# Editing a minibinder against a Bacteroides phage integrase SAM-like domain-containing protein

The target is a phage integrase SAM-like domain-containing protein from Bacteroides.

Target sequence: MKKKQRRDDLIGFMHELISHLHAEGRYGTAHVYRSTLRRIIEFEGGRKEIPLTNVTTCWLNAFQNYLLSRGAGSNTISTYIRMLRATY

Starting minibinder: MSEAQKEVKREFAKFLEDKIREAEEEGTPKGKEIARQLAAIAQWLENAESAFDIREGMDSTLEALEDSDSHEMLREAKEFIAEYGGKLDQ

Co-folded model of the target and the binder:
């Protein structure tokens, strides 16, 4: 199903959200989404697409553990994970 | 946070304050947009609890300034990060 790939892709979806938030002047929220996306891409080894079906509870736990290994504080991890749960 | 990391946080906050003022003083729509993005990063920095959080602010600042018309601000941000980035790894 080639025509729906971008809407089913976490990276593309978050880019669209960030662009929308910038257009609305919501720079604080956009910053958090951008920072989360930056670390997701790093966590996934630079993959250009992450199917939304990959974003499971197991995946979220793995990403949380990745952030912990990077030295992220509990408040930052909670913020990033809460934001991801809201996007899907 | 270590004392070195607290120093970086303080100096980065000062850096952001200076660049916000400079971007606002340009008086252009682009300058005002950059100032707002930097202000959001400064607010994020106020709550930073770790070197990771400070680094997130630094990465976001570079991304914001790469979209600006000010090559001087981008250069200054890169120099700041080169000077202070090692202290974050203590």

All structures and binding effects described here are computed, not measured.

## R36->S + E63->K

In the starting design, binder R36 rests against target Y27, and binder E63 forms salt bridges with target R34 and R38. The mutant underperforms by a wide margin in silico. S36 still meets Y27, but K63 only grazes R34. Reversing a charge beside two arginines is a likely cost, though the edits are not separated.

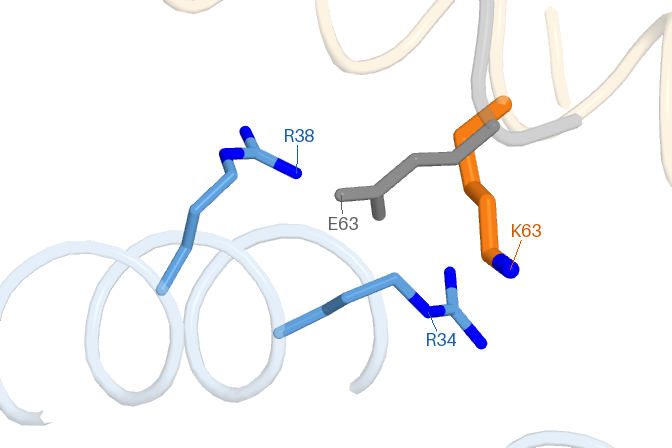
E63->K beside target R34 and R38, with the old side chain gray, the new one orange and target residues blue. These views use one predicted model apiece and draw its polar contacts as dashes; only those that persist from model to model count as bonds in the text.

## F52->L + E56->Q

Binder F52 lies against target R39, R70, G71, A72 and T76. Binder E56 pairs with target R38 and R39 and hydrogen-bonds to Y80. The modelled interaction gets much weaker, and no reliable pose emerges. Losing the ring, the charge or both could be responsible.

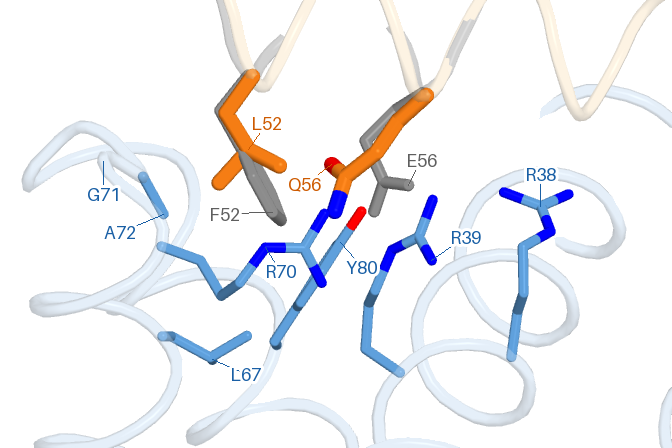
F52->L + E56->Q, overlaid on the earlier pose, with target R38, R39, R70 and Y80.

## D53->N + E56->Y

Binder D53 hydrogen-bonds to target T76, while E56 engages target R38, R39 and Y80. In silico, this mutant falls far below the starting design. Its placement is uncertain, so its contacts cannot be read. Removing two negative charges probably suits this arginine-rich surface poorly.

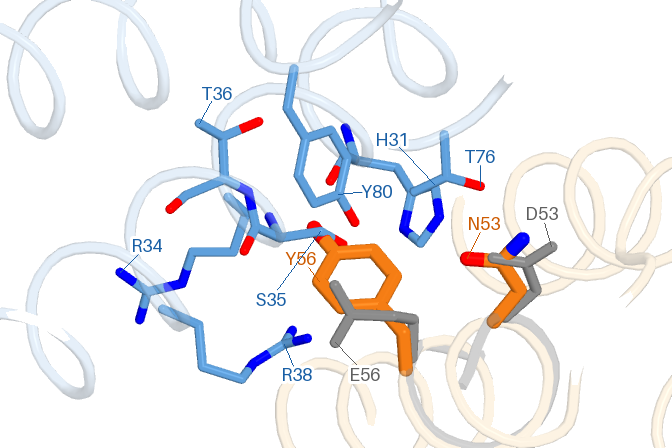
D53->N + E56->Y, overlaid on the earlier pose, with target R38, T76 and Y80.

## S50->H + E56->D

Binder S50, in a loop, skims target G71 and G73, and E56 bridges target R38 and R39. The mutant underperforms in silico. H50 settles against G73, and D56 keeps both salt bridges and the Y80 hydrogen bond while taking over target S35 from binder S60. The shorter acid may disturb this network, but either edit could be the cause.

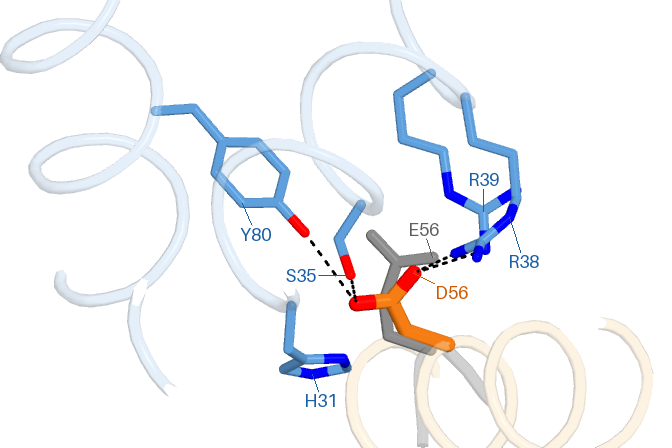
E56->D among target S35, R38, R39 and Y80.

## Q37->R + W44->T

In the binder's second helix, Q37 contacts target Y27, and W44 covers target H31, T76 and Y80. The modelled interaction gets stronger, making this mutant the running best.

R37 lies against target R34 despite their like charges, and T44 touches only H31. Binder A40 and I41 now also reach H31, and R36 gains a hydrogen bond to Y27, although E63 loses its bridge to R34. Removing the bulky tryptophan may let the helix settle around H31, but neither edit can be credited alone.

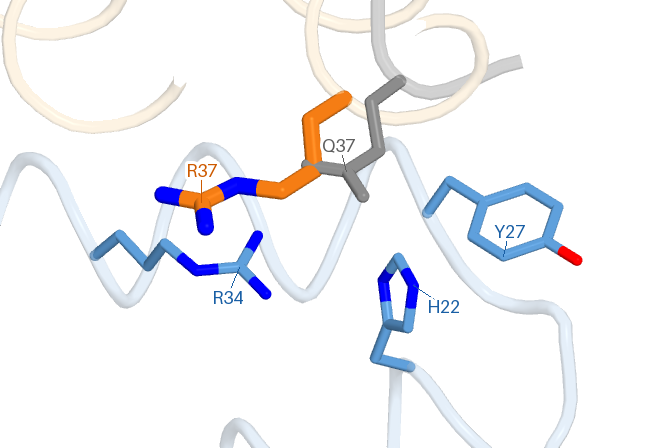
Q37->R near target H22, Y27 and R34.

## R37->N

Binder R37 sits against the positively charged target R34. With asparagine here, the mutant underperforms the running best in silico. N37 hydrogen-bonds to target H22, but binder T44 loses target H31 and binder F52 loses target T76. Arginine's long reach may be worth more than the repulsion costs.

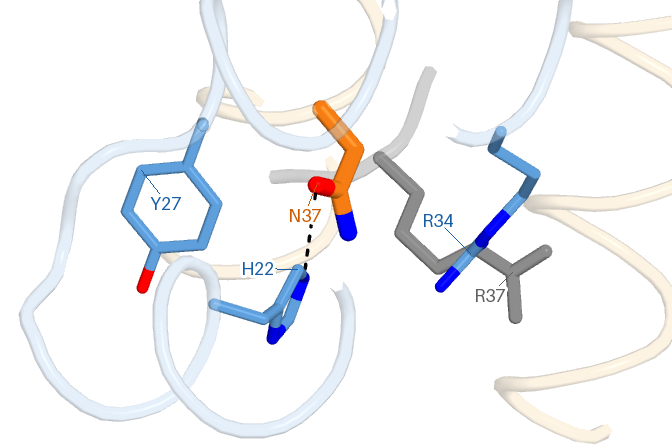
R37->N with target H22, Y27 and R34.

## E56->Y

Binder E56, in the third helix, forms a salt bridge with target R39 and a hydrogen bond with Y80. The modelled interaction weakens sharply, leaving no dependable pose. Tyrosine is bulkier and uncharged, so it probably cannot replace an acid between the arginines.

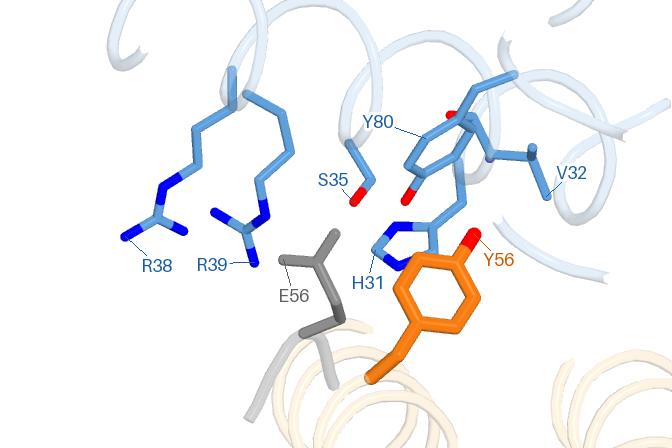
E56->Y amid target S35, R38, R39 and Y80.

## E33->F

In the running best, binder E33 touches and hydrogen-bonds to target H22. The mutant performs about equally in silico and is not carried forward. F33 lies against both H22 and Y27, so aromatic contact may offset the lost hydrogen bond.

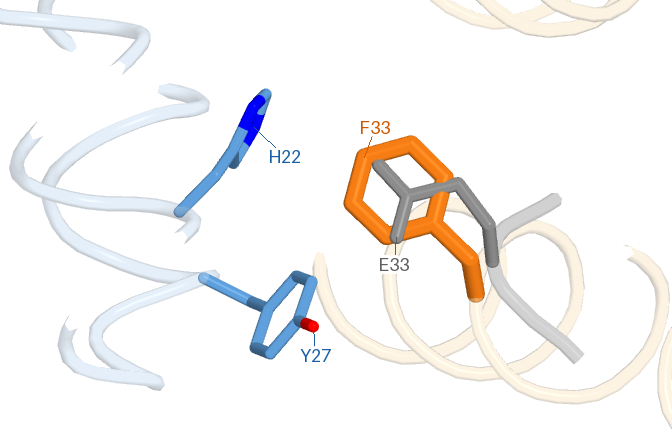
E33->F next to target H22 and Y27.

## S50->T

Binder S50 makes only glancing contact with target G71. This mutant outperforms the running best in silico and replaces it, adding T50 to R37 and T44.

T50 hydrogen-bonds to the G71 backbone. Binder E49 and D53 gain hydrogen bonds to the backbones of target S74 and G73, respectively, while F52 leaves target T76. Threonine keeps the hydroxyl, and its branching may steady the binder loop against the target's glycine-containing turn.

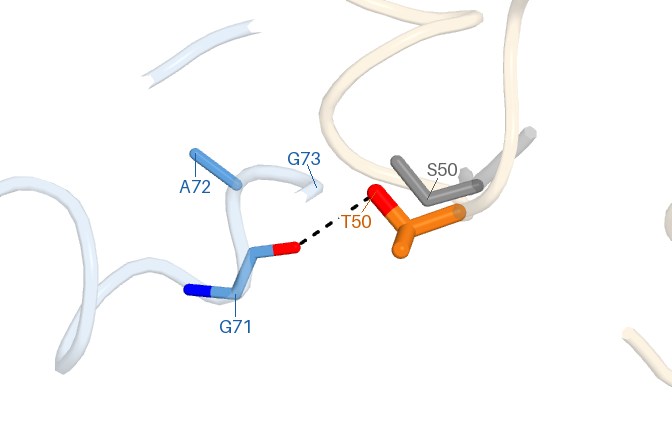
S50->T alongside target G71, A72 and G73.

## I41->V

Binder I41 rests on target H31. The modelled interaction is essentially unchanged, and I41 stays. Valine keeps the contact, suggesting that isoleucine's extra carbon contributes little.

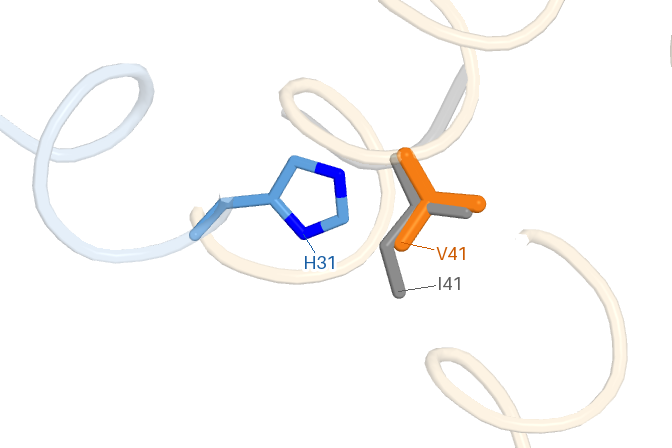
I41->V beside target H31.

## R36->Q

Binder R36 both leans on and hydrogen-bonds to target Y27. Here the modelled interaction gets weaker. Q36 still touches the tyrosine but makes no hydrogen bond, probably because it lacks arginine's reach.

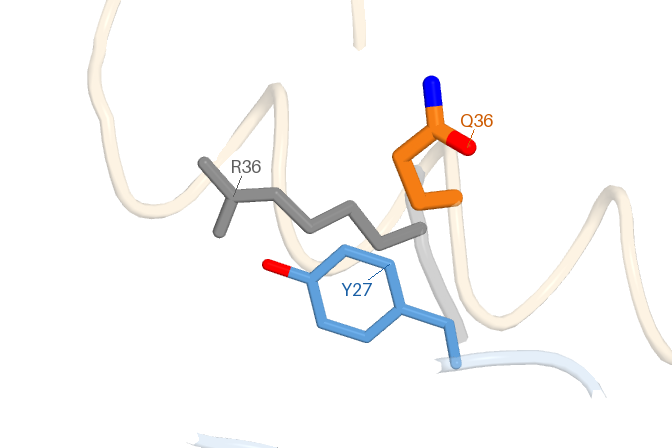
R36->Q next to target Y27.

## F52->D

The ring of binder F52 sits against target R39, R70, G71 and A72. The mutant heavily underperforms in silico and has no trustworthy pose. Although two arginines are close, a small acid apparently cannot substitute for a broad nonpolar face.

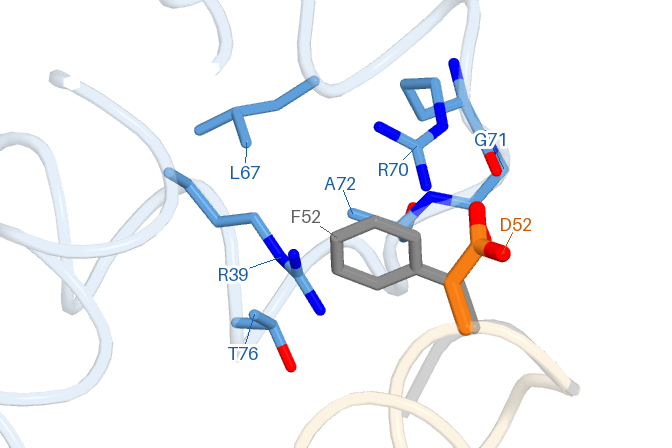
F52->D, overlaid on the earlier pose, with target R39, R70, G71 and A72.

## S60->D

Binder S60 hydrogen-bonds to target S35 and R38. The modelled interaction becomes far weaker. D60 keeps the S35 bond, forms a salt bridge with R38 and touches target H31, while binder E49 loses its hydrogen bond to target N75. These contacts do not explain so large a drop, though crowding or burial of the charge might.

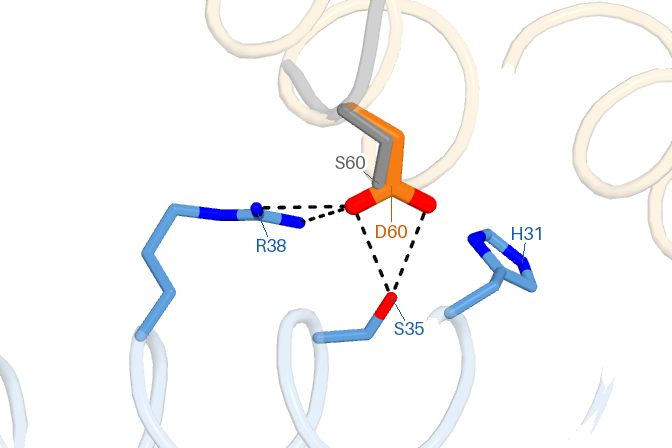
S60->D among target H31, S35 and R38.

## F52->H

Binder F52 spans target R39 and the R70–A72 stretch. In silico, the histidine mutant greatly underperforms, and its position on the target is unresolved. A smaller, more polar ring seems unable to serve this patch.

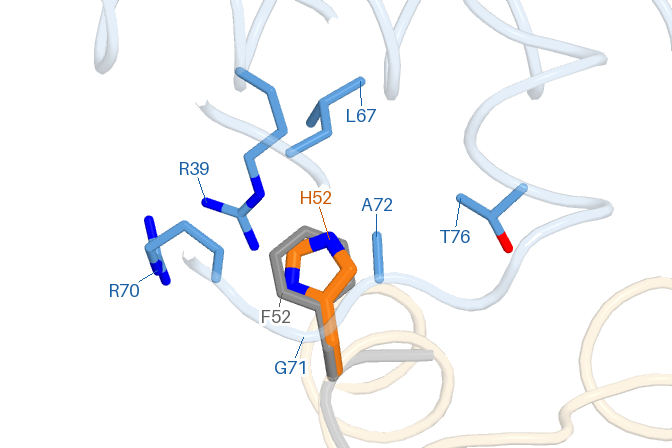
F52->H, overlaid on the earlier pose, with target R39, R70, G71 and A72.

## E63->I

Binder E63 forms a salt bridge with target R38. This edit makes the modelled interaction much weaker. I63 touches R38 without balancing its charge, and binder D59 no longer rests against that arginine. Together with the earlier lysine mutant, this points to a need for negative charge.

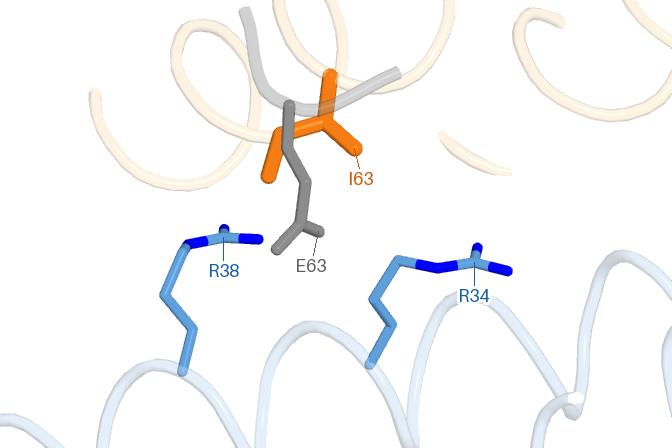
E63->I facing target R34 and R38.

## E56->D

Binder E56 bridges target R38 and R39 and hydrogen-bonds to Y80. Made alone, the edit leaves the mutant far behind the running best in silico. D56 keeps both salt bridges and bonds to target S35, but loses Y80 and no longer lies along R39. Binder D59 also ends up near the like-charged target E42. Both aspartate mutants retain the salt bridges, so glutamate's length seems to matter as well as its charge.

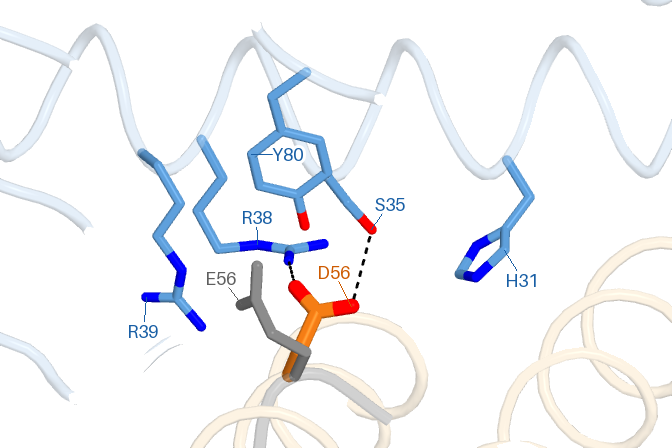
E56->D with target S35, R38, R39 and Y80.

## F52->Y + S60->T

Binder F52 contacts target R39 and R70–A72, and binder S60 hydrogen-bonds to target S35 and R38. The mutant underperforms severely in silico, with no credible pose. An added hydroxyl or methyl group may overfill a close-fitting site, but the two effects cannot be told apart.

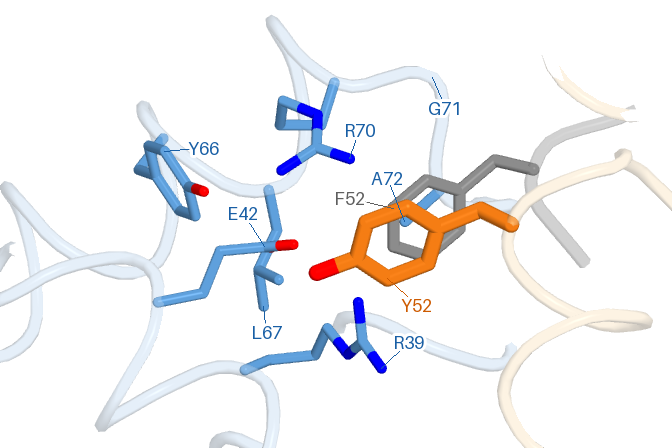
F52->Y with target R39, Y66, L67 and R70.

## The overall best design

The best design carries Q37->R + W44->T + S50->T. It far outperforms the starting design in silico, and its interface is predicted with confidence.

Final sequence: MSEAQKEVKREFAKFLEDKIREAEEEGTPKGKEIARRLAAIAQTLENAETAFDIREGMDSTLEALEDSDSHEMLREAKEFIAEYGGKLDQ

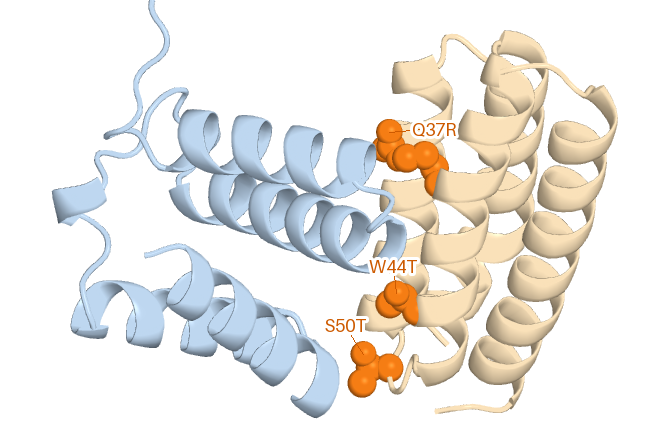
The final complex, with the target pale blue, the binder pale orange and side chains that differ from the start as orange spheres.

## What the predictions favor

The predictions favor an acidic binder helix facing target R38 and R39. Binder E56 needs glutamate's charge and length, and E63 should stay negative. D59 adds a salt bridge, though it is untested. Phenylalanine is preferred at binder position 52, against target R39 and R70–A72, and a small, neutral serine at 60, beside target S35.

Along the target's G71–T76 segment, the predictions favor hydrogen-bonding side chains: binder T50, supported by E49 and D53. On the binder's second helix, R36 suits target Y27, and R37 with T44 does better than the original pair, with A40, I41 and T44 gathered around target H31. Binder position 33 tolerates phenylalanine, and 41 tolerates valine.

The changes to avoid are replacing binder F52, shortening or neutralizing E56, removing the charge of E63, putting an acid at 60, and swapping R36 or R37 for a shorter amide.